Mutations in a minibinder against a PilT protein domain protein

The target was a PilT protein domain protein from Bacillota.

Target sequence: MARKLWIDTNVIIRIITGDPKALAEEVGEMLQKVEAGELILRLTPLVIAECCWVLASFYEADPKDISDALLKFTNSIGVETEEKSVVQQALRDYAEKNVDFIDAYIAAHAKANPPEDVVTWDKHFKRLDIRHDRPGNW

Starting binder sequence: QYTLFEAFHAFMGIGVKYFSRKSRNPDLRRRAIDAKDKTAATGKIADFVEYFRALRDLYQGVRAQ

Folding the sequences together gives this model.
Amino acid sequence: MARKLWIDTNVIIRIITGDPKALAEEVGEMLQKVEAGELILRLTPLVIAECCWVLASFYEADPKDISDALLKFTNSIGVETEEKSVVQQALRDYAEKNVDFIDAYIAAHAKANPPEDVVTWDKHFKRLDIRHDRPGNW
Amino acid sequence: QYTLFEAFHAFMGIGVKYFSRKSRNPDLRRRAIDAKDKTAATGKIADFVEYFRALRDLYQGVRAQ
């Protein structure tokens, strides 16, 4: 039986820098156990959203590169993602539609959990093909 | 479907892109880019270890500037 572990954002971010030196050994051992079927890594949508923000804000990554890496991660053997289909749709919209990840997630989540009406002042929701209006118009 | 190594290769690529823009050391930049490409081409663990080390050295070089 594989042991299931929730993964924190900082594990993902430290892989990008390789610092500190001891991290390579610990991460390498964990990766080997995942590849051997001994561990399963579990992702929440909140960790995904935090990754998007950190990578864009502190590493100047564009949404396409961020989405590519995270889509591969959510589609990796040994990785389980909460609300996987919703998260993956939000990542594709984040990459393609010039919207923040959280707005893409709200729209994808609403579509998966009807009724899909969104209350918002943000006109970027036009890009997400979802019924939306400001609080006064409902 | 992907392996976890493929996903981590993509994350490390974000690091290579960012730190290469900041680095004043063309040898460290070239080493990291070459290691990224070689790992993608071969899929070998030894190449992945070199890629990790090259990225680490690139990052540390930027920190020291």

All structures and binding effects described here were computed, and none was measured.

1. Once the binder was changed from F to L at position 19 and from K to N at position 22, the predicted interaction weakened. In the binder's first helix, F19 had rested against target T17 and Y59, and K22 had formed a salt bridge with target E60. Leucine only grazed T17, and the uncharged asparagine found no steady partner. Either loss could have been responsible, and the starting design remained the running best.

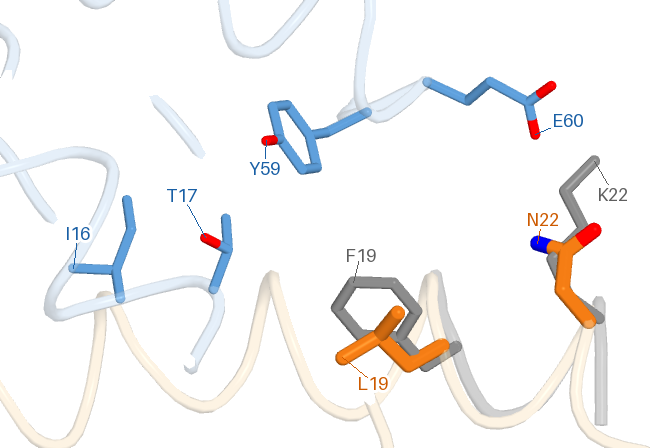
F to L at position 19 and K to N at position 22, with old side chains gray, new ones orange, and target I16, T17, Y59 and E60 blue. In every panel, a dashed line is a polar contact in that particular model; the description keeps to bonds found in a majority of the models.

2. By the model's reckoning, Y to F at position 2 with F to L at position 5 gave a stronger binder, which became the running best. Loop position 2 kept its packing against target K72 and N75 and its backbone hydrogen bonds to N75 and I77, so the tyrosine hydroxyl seemed dispensable. In the first helix, F5 had lain against target L31 and E35, whereas leucine just brushed L31. Binder L4, F8 and F11 gained contacts with target L41, M30 and I16, respectively. The helix may have settled better, though neither mutation could be credited alone.

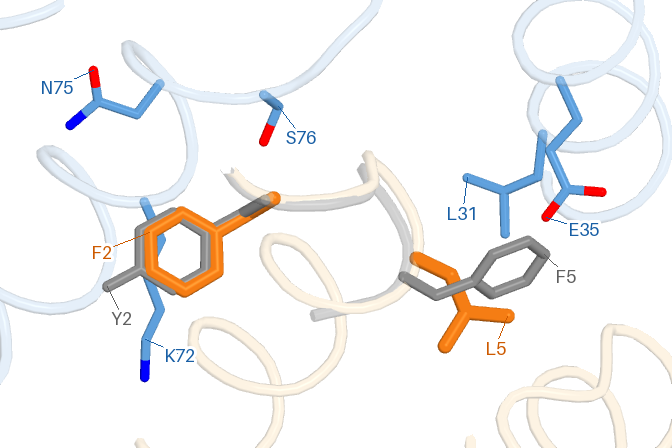
Y to F at position 2 and F to L at position 5, with target L31, E35, K72 and N75.

3. The variant with I to M at position 14 was marked by the model as probably a far worse binder, and was dropped. This first-helix isoleucine had touched target I16, L55 and D65. Methionine kept D65 and reached I66, but left I16 and L55. A compact, branched side chain apparently suited that hydrophobic patch better than a long, flexible one.

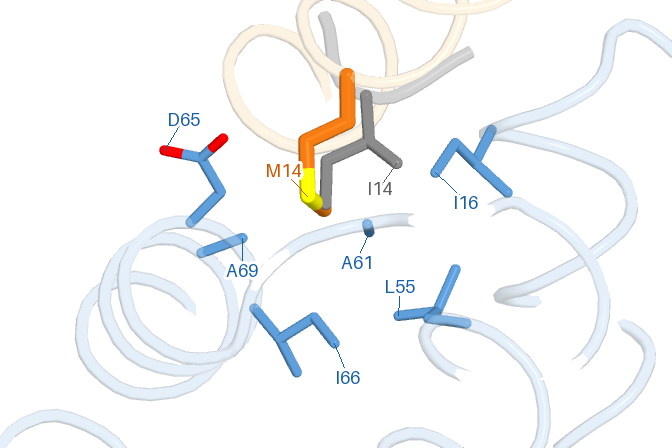
I to M at position 14, with target I16, L55, D65 and I66.

4. Next to the running best, the variant with F to L at position 52 was predicted to bind better, and it was carried forward. From the binder's third helix, phenylalanine had contacted target I15, A22, A24 and V27, and leucine exchanged A22 for L23. Among other shifts, binder F11 traded target I16 for L55, and binder I14 reached target A61. Removing the bulky ring may have let the helices sit more comfortably.

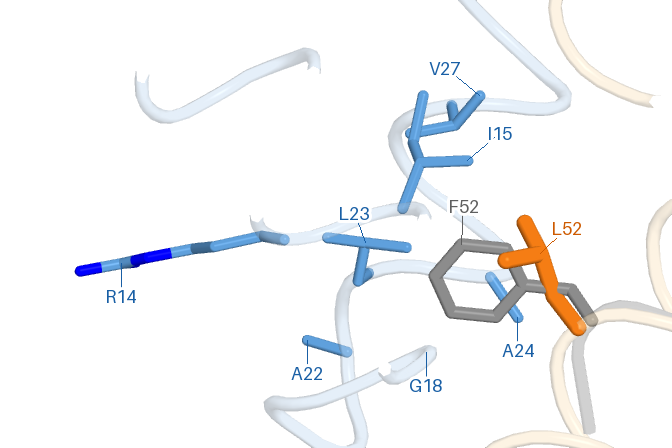
F to L at position 52, with target I15, A22, L23, A24 and V27.

5. With I to M at position 14 and F to L at position 19 in place, the modelled binder held the target far more loosely, and neither mutation was kept. Methionine gave up target I16, L55 and A61 for D65 and I66. Binder F19 had covered target I16, T17 and Y59, while leucine scarcely reached T17. Since methionine had been very costly alone, the leucine's share of the damage was unclear.

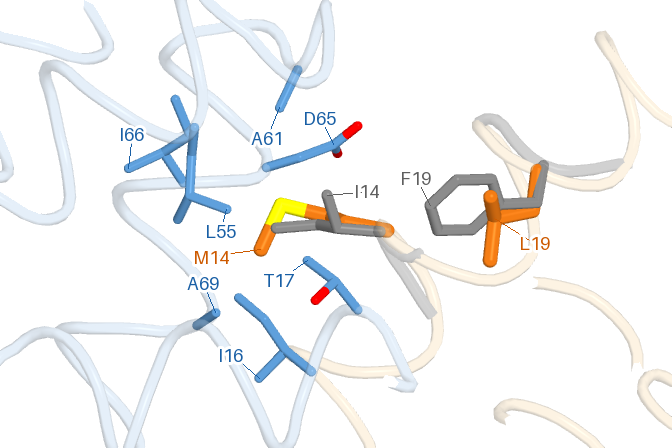
I to M at position 14 and F to L at position 19, with target I16, T17, L55, A61, D65 and I66.

6. The variant with I to L at position 45 was expected to keep about the affinity of the running best, which stayed unchanged. Both isomers packed from the third helix against target G28, L31 and Q32, although leucine lost E35. The exact branching seemed unimportant here.

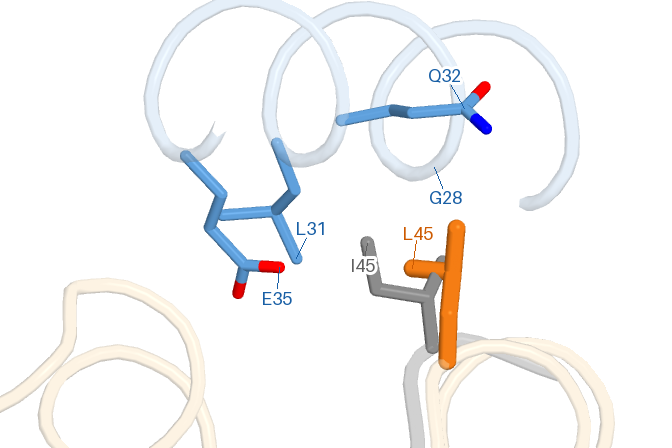
I to L at position 45, with target G28, L31, Q32 and E35.

7. Once Q to N at position 60 was made, the predicted interaction was largely preserved. This third-helix glutamine had hydrogen-bonded to target D19, which the shorter asparagine hardly reached. That bond probably contributed little, and the running best stood.

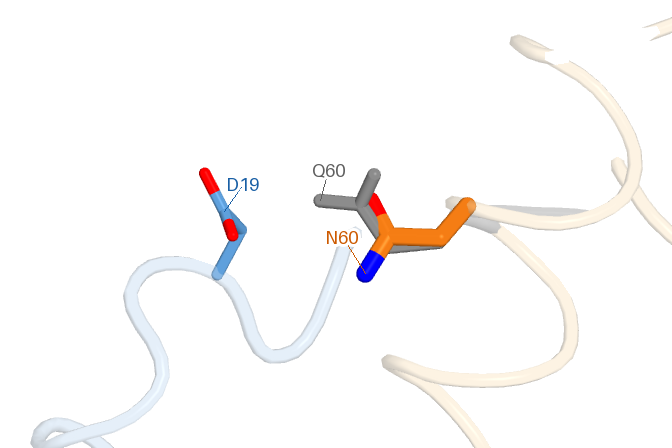
Q to N at position 60, with target D19.

8. By the model's reckoning, the variant with R to K at position 21 was about as good as the running best, and did not replace it. Arginine in the first helix had formed a salt bridge with target E60. Lysine kept the charge but made no lasting contact. Water competes for charged groups at protein surfaces, which might explain why the bridge was expendable.

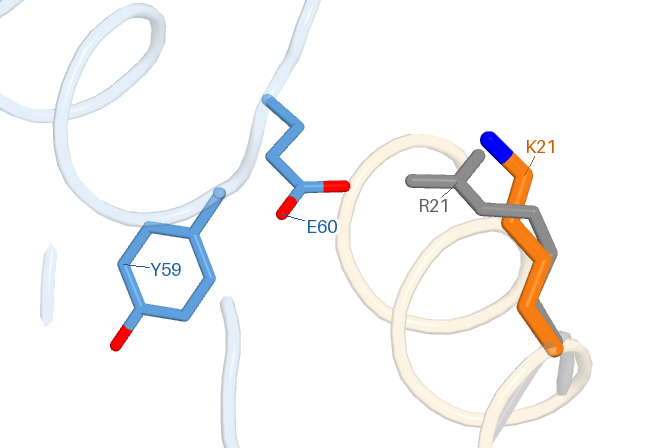
R to K at position 21, with target Y59 and E60.

9. The variant with M to A at position 12 was marked by the model as probably a better binder, and became the running best. Methionine had packed from the first helix against target I15, which alanine only skimmed. Other contacts disappeared too, including binder F11 with target L55, so the contacts did not explain the gain. Less crowding and alanine's strong preference for helices were possible reasons.

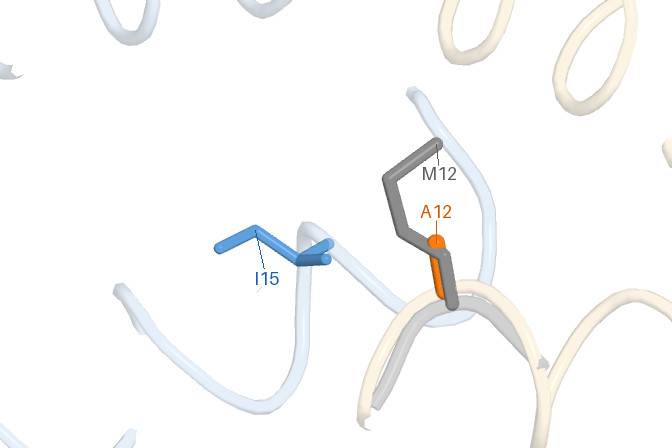
M to A at position 12, with target I15.

10. Next to the running best, the variant with F to M at position 8 was predicted to bind about equally well. The first-helix ring had spanned target I15, V27, M30, L31 and F73, whereas methionine held only M30. The contacts left it unexplained why so much packing could be spared. Phenylalanine stayed.

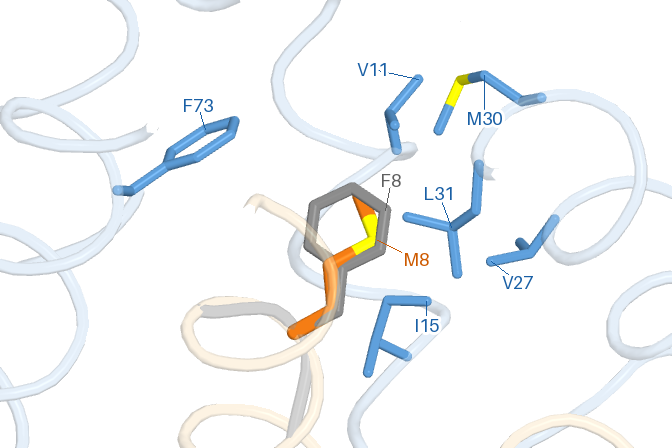
F to M at position 8, with target I15, V27, M30, L31 and F73.

11. With V to E at position 49 and R to D at position 53 in place, the modelled binder held the target much as before. Position 49 kept target A24 and added G28, while position 53 went from brushing target A24 and E25 to brushing K21 and A24. These third-helix sites seemed peripheral enough to tolerate negative charge, at least together. Neither mutation was retained.

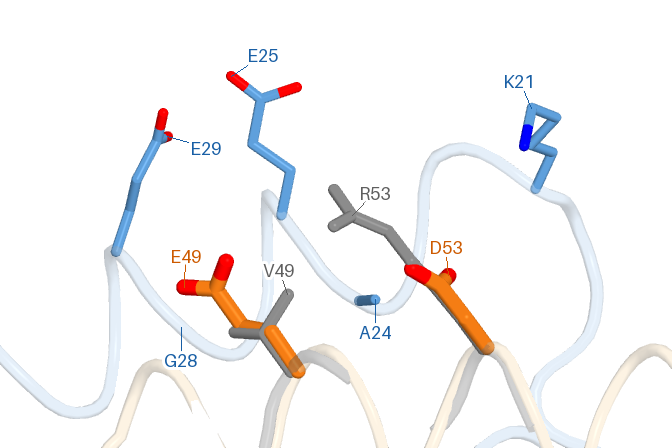
V to E at position 49 and R to D at position 53, with target K21, A24, E25 and G28.

12. The variant with F to W at position 48 was expected to roughly match the affinity of the running best, and was set aside. Phenylalanine in the third helix had met target L31, and the larger tryptophan also covered A24, V27 and G28. Binder L52 meanwhile shifted from target V27 to I15 and L23. There was apparently room for the bigger ring, but no clear reward for filling it.

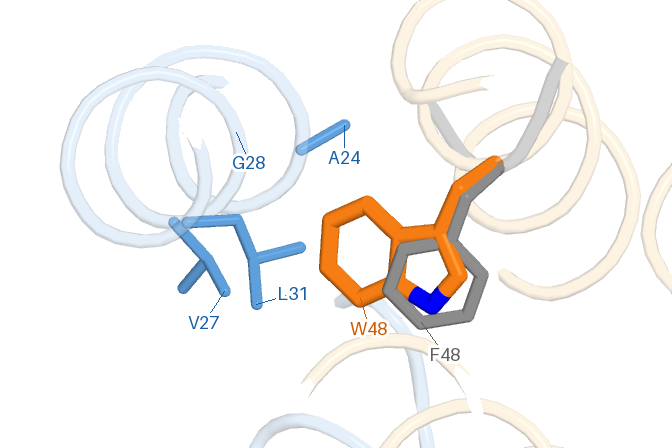
F to W at position 48, with target A24, V27, G28 and L31.

13. Once A to Y at position 12 was made, the predicted interaction was severely undermined, so alanine stayed. Where alanine had skimmed target I15, tyrosine packed against I12 and I15 and hydrogen-bonded to the I12 backbone. However, binder T3 lost its backbone hydrogen bond to target S76, and binder F8 and A10 lost target I15 and A69, respectively. The ring probably made its own contacts by pushing the first helix out of place.

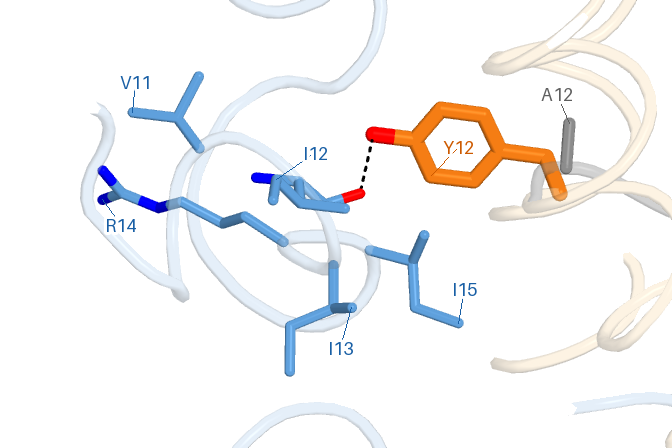
A to Y at position 12, with target I12, I13 and I15.

14. By the model's reckoning, R to N at position 56 gave about as good a binder as the running best, which stood. The third-helix arginine had lain along target loop residues G18, D19 and K21, forming a salt bridge with D19. Asparagine still touched G18 and hydrogen-bonded to D19 and the backbone of T17 and G18. One polar arrangement seemed to substitute for the other.

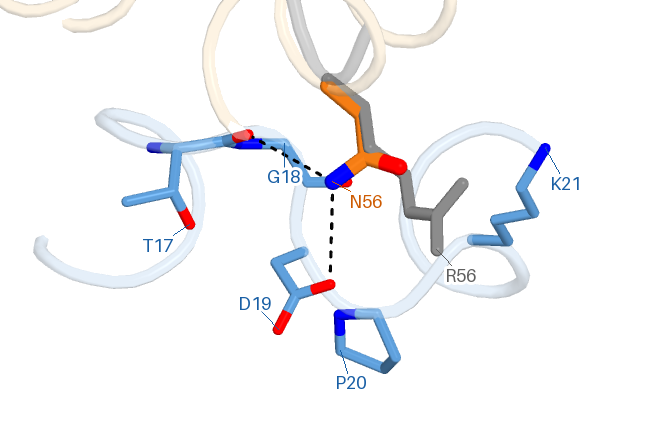
R to N at position 56, with target T17, G18, D19 and K21.

15. The variant with A to Q at position 12 was marked by the model as probably a worse binder, and was dropped. Glutamine made fuller contact with target I15 than alanine had, but the surrounding packing shifted and binder L4 lost target L41. As with methionine and tyrosine, the result suggested limited room, and placing a polar amide against isoleucine may have added a cost.

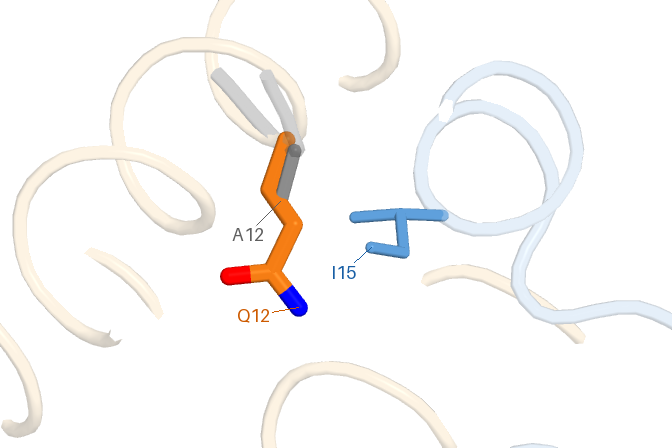
A to Q at position 12, with target I15.

16. Next to the running best, the variant with L to S at position 52 was predicted to bind about equally well, and leucine stayed. Leucine had contacted target A24 and V27, and the small, polar serine kept only A24. This suggested that the earlier gain here owed more to removing phenylalanine than to leucine's own packing.

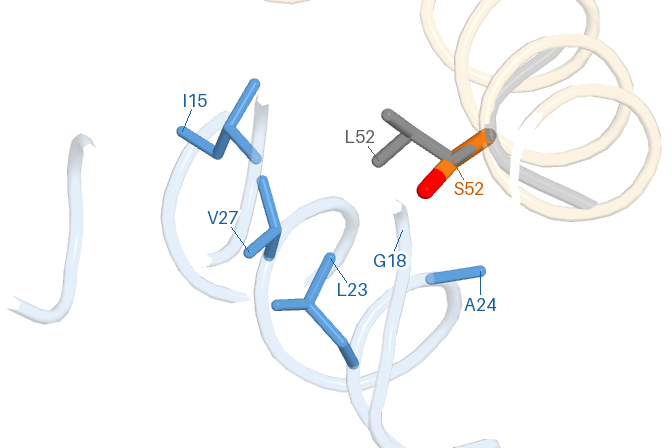
L to S at position 52, with target A24 and V27.

The best design overall was variant 9, predicted to bind far better than the start. It carried Y to F at position 2, F to L at position 5, M to A at position 12 and F to L at position 52.

Final binder sequence: QFTLLEAFHAFAGIGVKYFSRKSRNPDLRRRAIDAKDKTAATGKIADFVEYLRALRDLYQGVRAQ

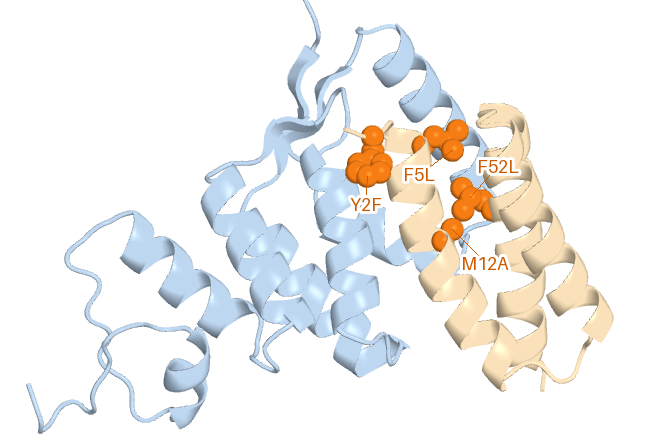
The final complex, with the target pale blue, the binder pale orange and the side chains that differ from the start as orange spheres.

The predictions favored a binder whose first helix laid hydrophobic side chains along the target's helices. Binder L4, F8 and F11 covered the surface around target L31 and F73, although methionine was tolerated at position 8 and positions 4 and 11 were never varied. Branched isoleucine was strongly preferred to methionine at position 14, against target I16 and L55. Phenylalanine looked the safer choice at position 19, though it was only replaced alongside other mutations.

The binder's third helix was more forgiving, accepting alternatives at positions 45, 48, 49, 53, 56 and 60, and the salt bridges from positions 21 and 56 could each be spared. Above all, the predictions favored keeping the hydrophobic face while limiting bulk beside it: alanine rather than a long or aromatic side chain at position 12, leucine or serine rather than phenylalanine at position 52, and possibly leucine rather than phenylalanine at position 5.